# Mutating a minibinder against an FeS cluster biogenesis domain-containing protein

The target is an FeS cluster biogenesis domain-containing protein from Eubacteriales.

Target sequence: MLKVDIAPEAARYIQSKGGEIIIFRGTLSGCCGGTLPSPDMELGHPRRPLDNYSVENRTGITLYIDNELSAYNGRAEVTLGKNLWWSSLSFKYYED

Starting binder sequence: SPEFERILAEFRRLMDAAGIPEFYLEYVDKNGNVYTARKRPDGSIITSEFPNQGLPPHIRYRV

Predicted starting complex, target first:
């Protein structure tokens, strides 16, 4: 089962952007003809029907986890990165 | 990744100078770690990191 950890500062940022976050099945491209699926993250409301998602409520945040990710057992970390020029919502996925 | 942060900062600067408001950037380092960034229509940036994917090094983008 995929574990999603959202840092407090990232949670506040997500709340400021509408309070909805999607964990979906993204793809990483290979240079030599392959694609590699991986959990990835986006802000906003799902475009696909909601029965495709497991919905989790966190304080002020609705988390939509695509049911295509049921086979994943790794850890997803959502954090807020800041530098002198911008803030960015950061997602990191890795297997145990 | 300090290296990805430098690449992203320069890429963003170039896109801003060209008047291109949205982009996707993918960087794979020599160790096979994948870093991506997406600049959304509202100007916010989302980054992702996927350690140890074993992909060959490359940079890709889409505008």
């Amino acid at each position: 089962m995929l574990k999603v950890d959202i840092a407090p500062e990232a949670a506040r940022y997500i709340q400021s952007k509408g309070g909805e976050i999607i964990i979906f099945r993204g793809t990483l491209s290979g240079c030599c003809g392959g694609t590699l699926p991986s959990p990835d993250m986006e802000l906003g409301h799902p475009r696909r029907p909601l029965d495709n998602y497991s919905v989790e409520n966190r304080t002020g945040i609705t988390l939509y986890i695509d049911n295509e990710l049921s086979a994943y057992n790794g850890r997803a970390e959502v954090t807020l990165g800041k530098n002198l020029w911008w803030s960015s919502l950061s997602f990191k996925y890795y297997e145990d | 990744s300090p290296e990805f942060e430098r690449i992203l900062a320069e890429f963003r600067r170039l896109m801003d100078a060209a008047g291109i408001p949205e982009f996707y950037l993918e960087y794979v380092d020599k160790n096979g770690n994948v870093y991506t960034a997406r600049k959304r229509p509202d100007g916010s940036i989302i980054t992702s990191e996927f350690p140890n994917q074993g992909l060959p090094p490359h940079i890709r983008y889409r505008v």

All structures here, and all gains, losses and ties in binding, are computed estimates rather than measurements.

Trial 1. Following T47→I, the target is predicted to be bound less well than by the template, meaning the best design so far, here the starting binder. On the binder's third strand, T47 pairs its backbone with target L89 and F91 and hydrogen-bonds to S90. Isoleucine keeps the pairing and touches target S88, but loses the S90 bond, which probably accounts for the drop.

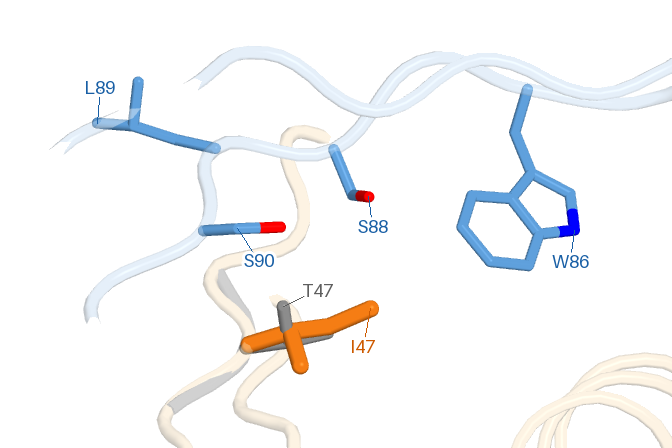
T47→I beside target S88, L89 and S90, with the old side chain gray, the new one orange and target residues blue. Throughout, dashed lines are the polar contacts of just the one model drawn; a bond that most other predictions lack is treated as absent in the text.

Trial 2. The combination R40→F/I45→M/S48→T gives weaker predicted binding than the template. On the binder's second strand, F40 gives up arginine's salt bridge to target E42 and its packing against L43. On the third, M45 reaches target W86, but T48 loses the hydrogen bond to target D40. The polar losses are plausible causes, though the mutations cannot be separated.

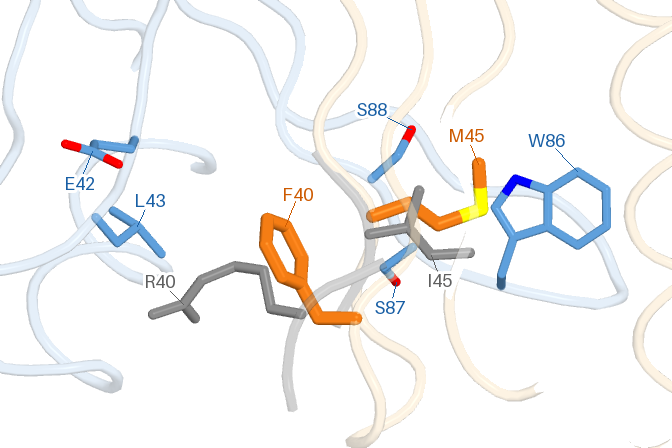
I45→M and R40→F with target E42, L43, W86 and S88.

Trial 3. The binder bearing E49→N is expected to hold the target less well than the template. Its third-strand glutamate lies against target K92 and makes backbone hydrogen bonds to F91 and Y93. Asparagine retains only the pairing with F91, suggesting that this end of the strand loosens.

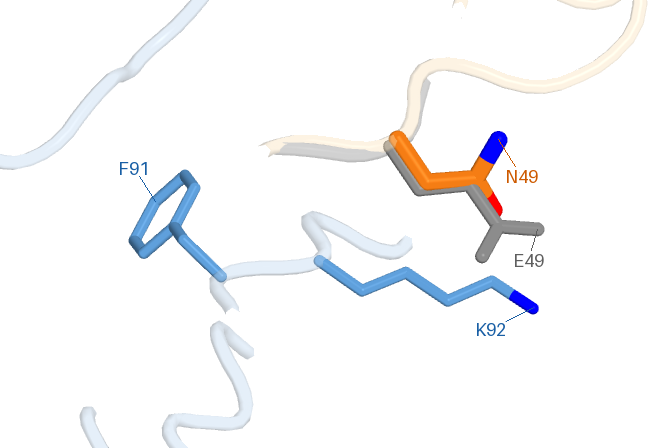
E49→N beside target F91 and K92.

Trial 4. Compared with the template, the binder carrying R40→I/Q53→M/R60→K shows a loss of predicted affinity. Binder I40 still touches target L43 but cannot form the salt bridge to E42. Loop residue M53 keeps glutamine's packing against target L28 and L36, while fourth-strand K60 loses the hydrogen bond to target S29. Either polar loss could contribute.

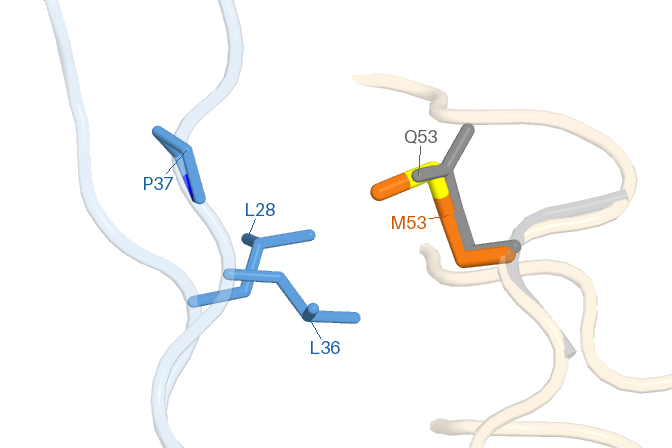
Q53→M near target L28, L36 and P37.

Trial 5. Under T47→V, computed affinity falls. Valine has nearly threonine's shape and preserves the backbone pairing, but has no hydroxyl to offer target S90. Together with the isoleucine result, this points to the hydroxyl as the useful feature.

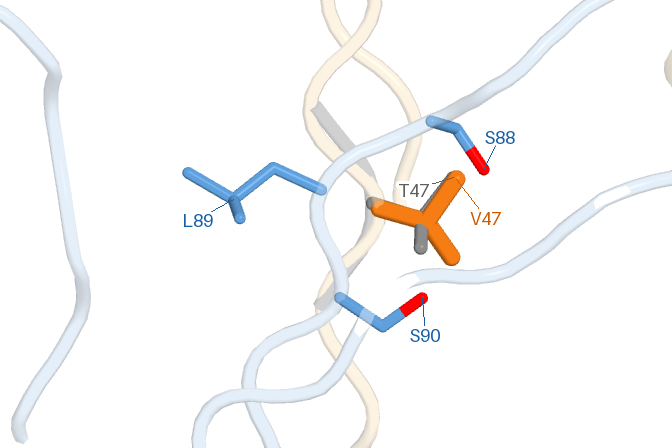
T47→V beside target S88, L89 and S90.

Trial 6. Following R38→Q/R40→A/E49→Q, the target is predicted to be bound far less well than by the template. Both binder arginines that pair with target E42 are removed, along with the negative charge beside target K92. The complex cannot be modelled reliably, so lost charge complementarity is only an inference from the old contacts.

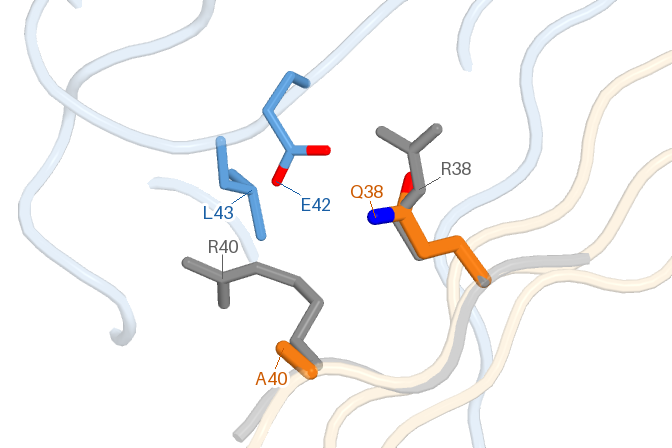
R38→Q and R40→A, laid onto the template's pose, near target E42 and L43.

Trial 7. The combination S48→A/E49→D/P56→W gives much weaker predicted binding than the template. Binder A48 loses the hydrogen bond to target D40, and the shorter D49 loses backbone pairing with target Y93. Loop residue W56 touches target C31, as proline did. The strand mutations look the likelier causes, but none is isolated.

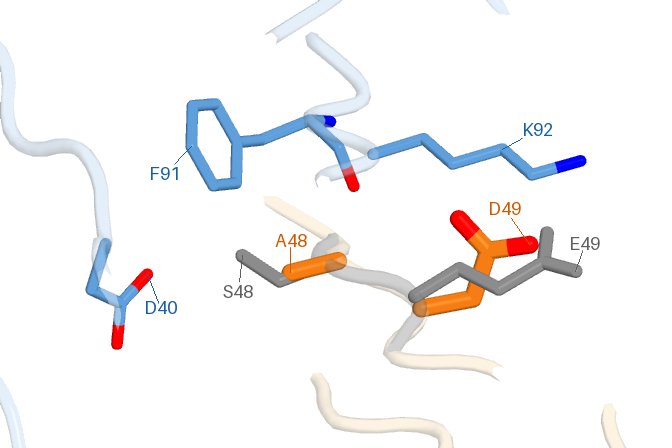
E49→D and S48→A with target D40, F91 and K92.

Trial 8. The binder bearing R38→L is expected to hold the target far less well than the template. Leucine cannot replace this second-strand arginine's salt bridge to target E42. No dependable pose emerges to show new contacts, but so large a drop from one mutation suggests that the arginine anchors the interface.

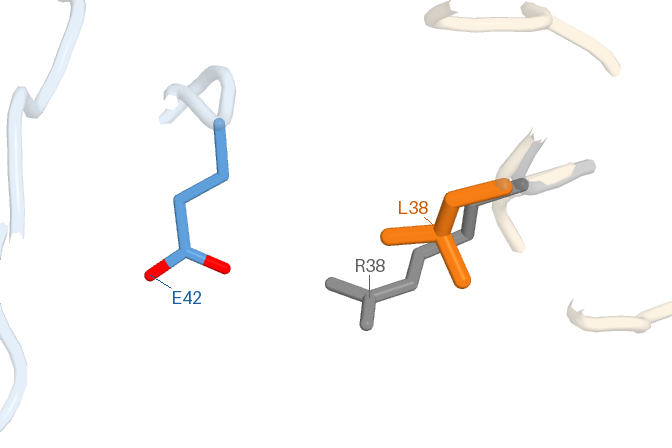
R38→L near target E42.

Trial 9. Compared with the template, the binder carrying R60→Y shows a gain in predicted affinity. Tyrosine stays against target S29 without arginine's hydrogen bond, and binder H58 picks up target C31. The ring may settle better along this target loop, though the contacts do not clearly explain the gain. This design becomes the template.

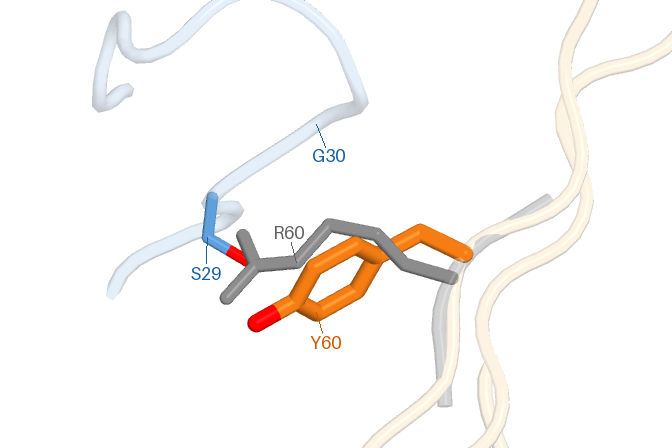
R60→Y beside target S29 and G30.

Trial 10. Under F50→Y, computed affinity rises. Just past the binder's third strand, the ring still sits among target L28, S38, F91 and Y93, and the residue now hydrogen-bonds to target D40 and the backbone of P39. The added hydroxyl seems to satisfy the polar rim of this site, outweighing contacts lost elsewhere. The mutation is carried forward.

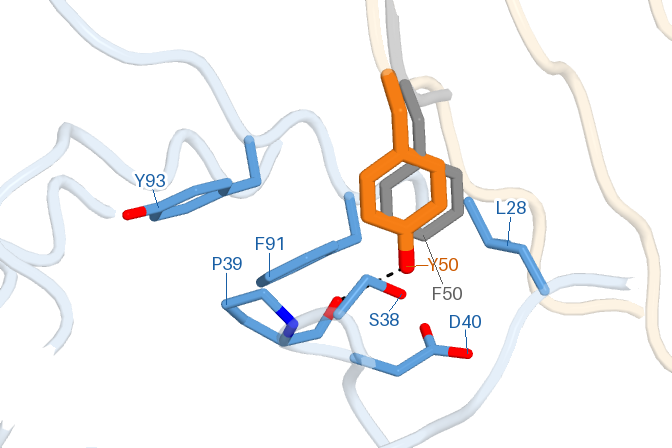
F50→Y among target L28, S38, P39, D40, F91 and Y93.

Trial 11. Following A9→E, the target is predicted to be bound about as well as by the template. In this background, neither residue on the binder's first helix makes a lasting target contact, which fits the neutral result. The template keeps alanine.

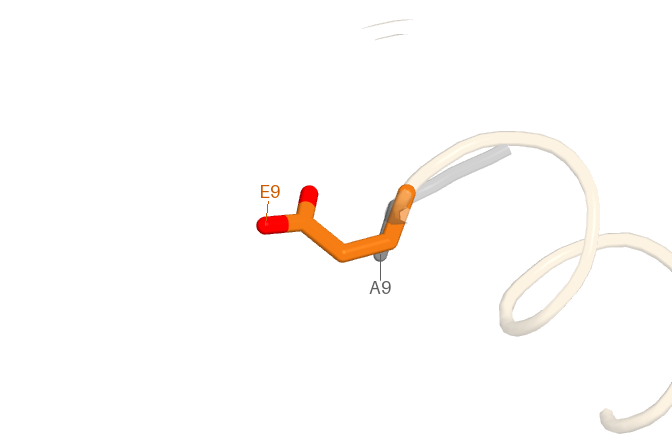
A9→E, with no target residue close enough to draw.

Trial 12. The combination I45→Y/T47→V/E49→K gives much weaker predicted binding than the template. These third-strand mutations add bulk near target S88, remove the hydroxyl that bonds to S90 and put a positive charge by K92. Any could contribute, and the binder's placement is too uncertain to read new contacts.

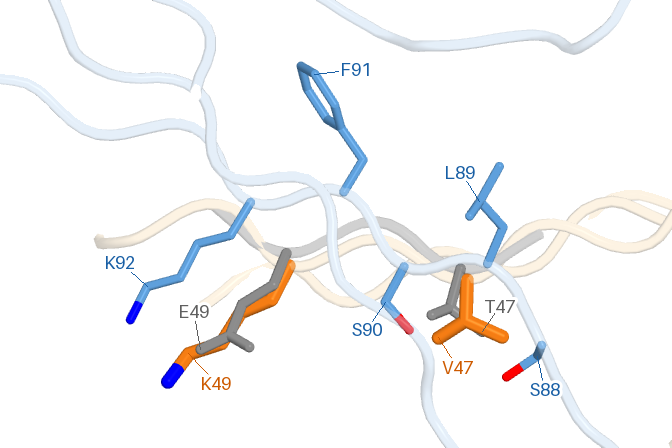
T47→V and E49→K, laid onto the template's pose, along target S88 to K92.

Trial 13. The binder bearing E26→R is expected to hold the target less well than the template. On its first strand, E26 rests against target L28 and S29 and hydrogen-bonds to the S29 backbone. Arginine keeps a backbone bond but loses the packing, and binder P56 and Y60 also lose their contacts, suggesting a poorer fit along that target loop.

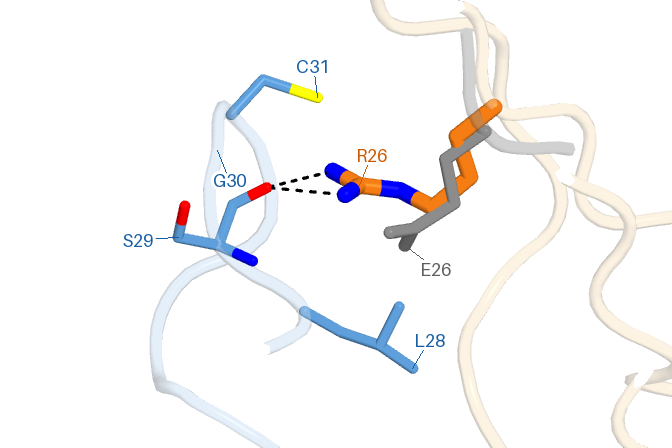
E26→R beside target L28, S29, G30 and C31.

Trial 14. Compared with the template, the binder carrying Q53→R shows essentially no change in predicted affinity. Glutamine only grazes target L36, whereas arginine forms a salt bridge with target E95. The cost of desolvating and ordering a flexible side chain may cancel the benefit. The template is unchanged.

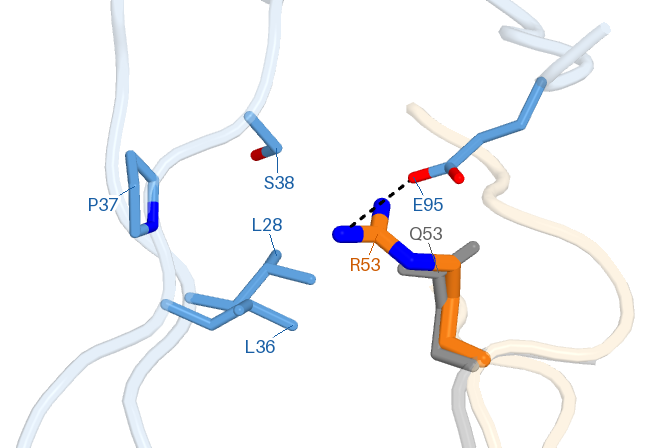
Q53→R with target L36, P37 and E95.

Trial 15. Under E26→V, computed affinity falls. Valine scarcely reaches target S29, losing both the hydrogen bond there and the packing against L28. With arginine also unfavorable, the site appears to prefer glutamate's particular length and polarity.

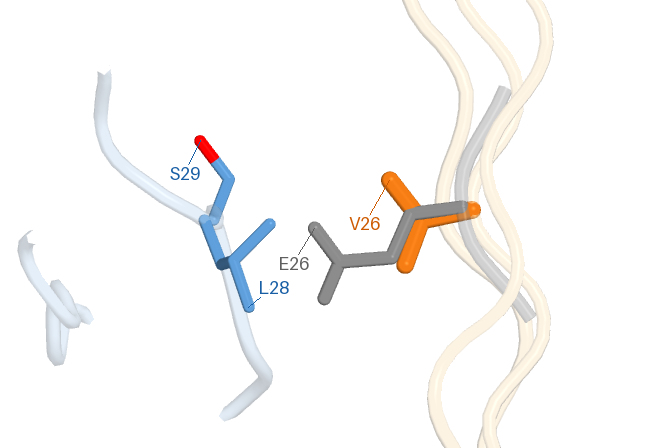
E26→V beside target L28 and S29.

Trial 16. Following R12→L/Q53→R/G54→K, the target is predicted to be bound better than by the template. On the binder's helix, L12 replaces arginine against target W86, a natural partner for a hydrophobic side chain. Binder R53 bridges to target E95 and bonds to the P37 backbone, while binder K54, like glycine, makes no persistent contact. Since Q53→R alone is neutral, the gain seems to need at least one of its companions. All three are carried forward.

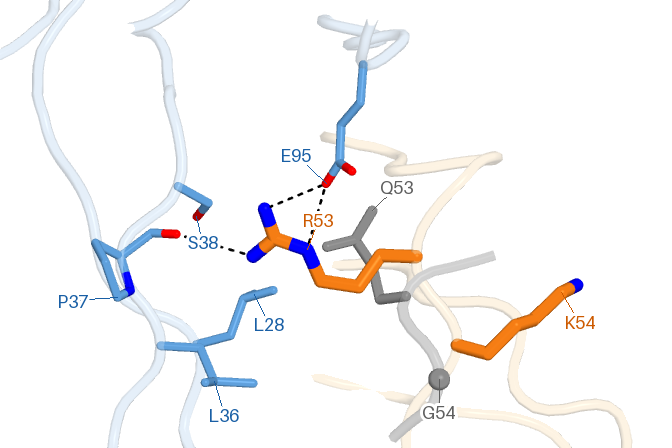
Q53→R and G54→K with target L36, P37 and E95.

Trial 17. The mutation E49→R gives much weaker predicted binding than the template. Backbone pairing with target F91 and Y93 survives, but arginine brings a positive charge close to target K92, making repulsion the likely cause. Neutral asparagine also fares worse than glutamate, consistent with a preference for an acid here.

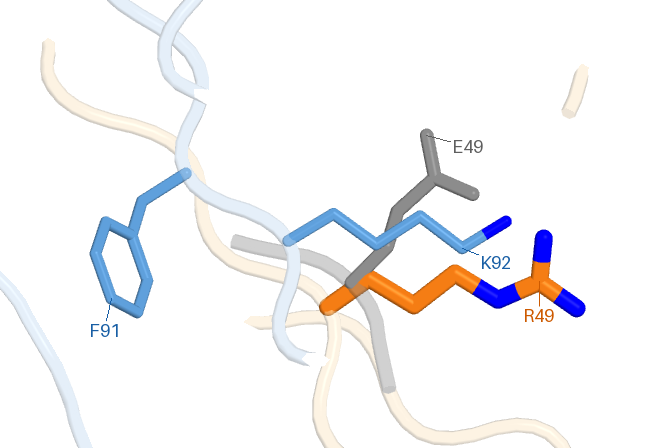
E49→R beside target F91 and K92.

Trial 18. The binder bearing S48→L is expected to hold the target less well than the template. Leucine lies against target D40 and F91 but loses serine's hydrogen bond to D40. Covering a carboxylate with hydrocarbon is probably costly, and the earlier combinations containing threonine or alanine here lose the same bond.

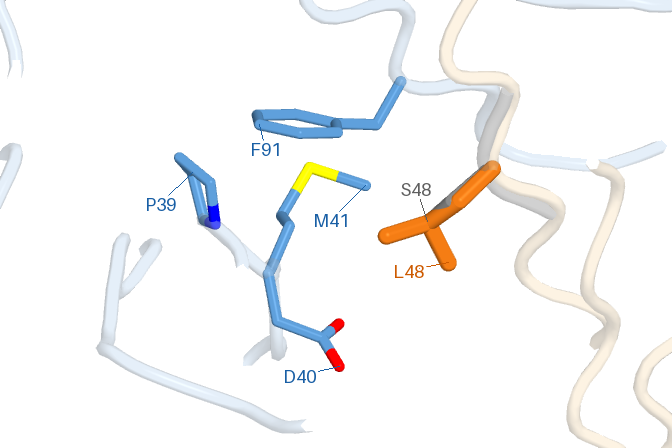
S48→L among target P39, D40, M41 and F91.

The best design comes from trial 16 and carries R12→L/F50→Y/Q53→R/G54→K/R60→Y. It is predicted to bind far better than the starting binder, with a confidently modelled interface.

Final binder sequence: SPEFERILAEFLRLMDAAGIPEFYLEYVDKNGNVYTARKRPDGSIITSEYPNRKLPPHIYYRV

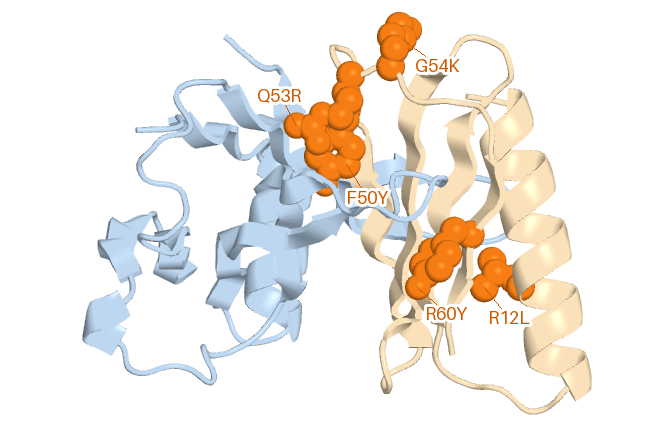
The final complex, with the target pale blue, the binder pale orange and side chains that differ from the start as orange spheres.

The predictions favor a binder whose third strand pairs with target L89, F91 and Y93 and matches the polar groups alongside. That means threonine at binder position 47 for target S90, serine at 48 for target D40, and glutamate at 49 beside target K92. On the neighboring strand, binder R38 meets target D40 and E42. Binder R40 also pairs with E42, though it is mutated only in combinations.

Around this core, the models prefer glutamate at binder position 26 and tyrosine at 60 along target S29, plus tyrosine at 50, which combines ring packing with a hydrogen bond to the target backbone. Binder L12 against target W86 and binder R53 near target E95 are favored only as a set with binder K54.

The changes to avoid, by these predictions, are hydrophobic replacements at binder positions 26, 38, 47 and 48, and charge reversal at 26 or, especially, 49. Extra packing does not appear to repay the loss of a well-placed polar partner along the paired strand.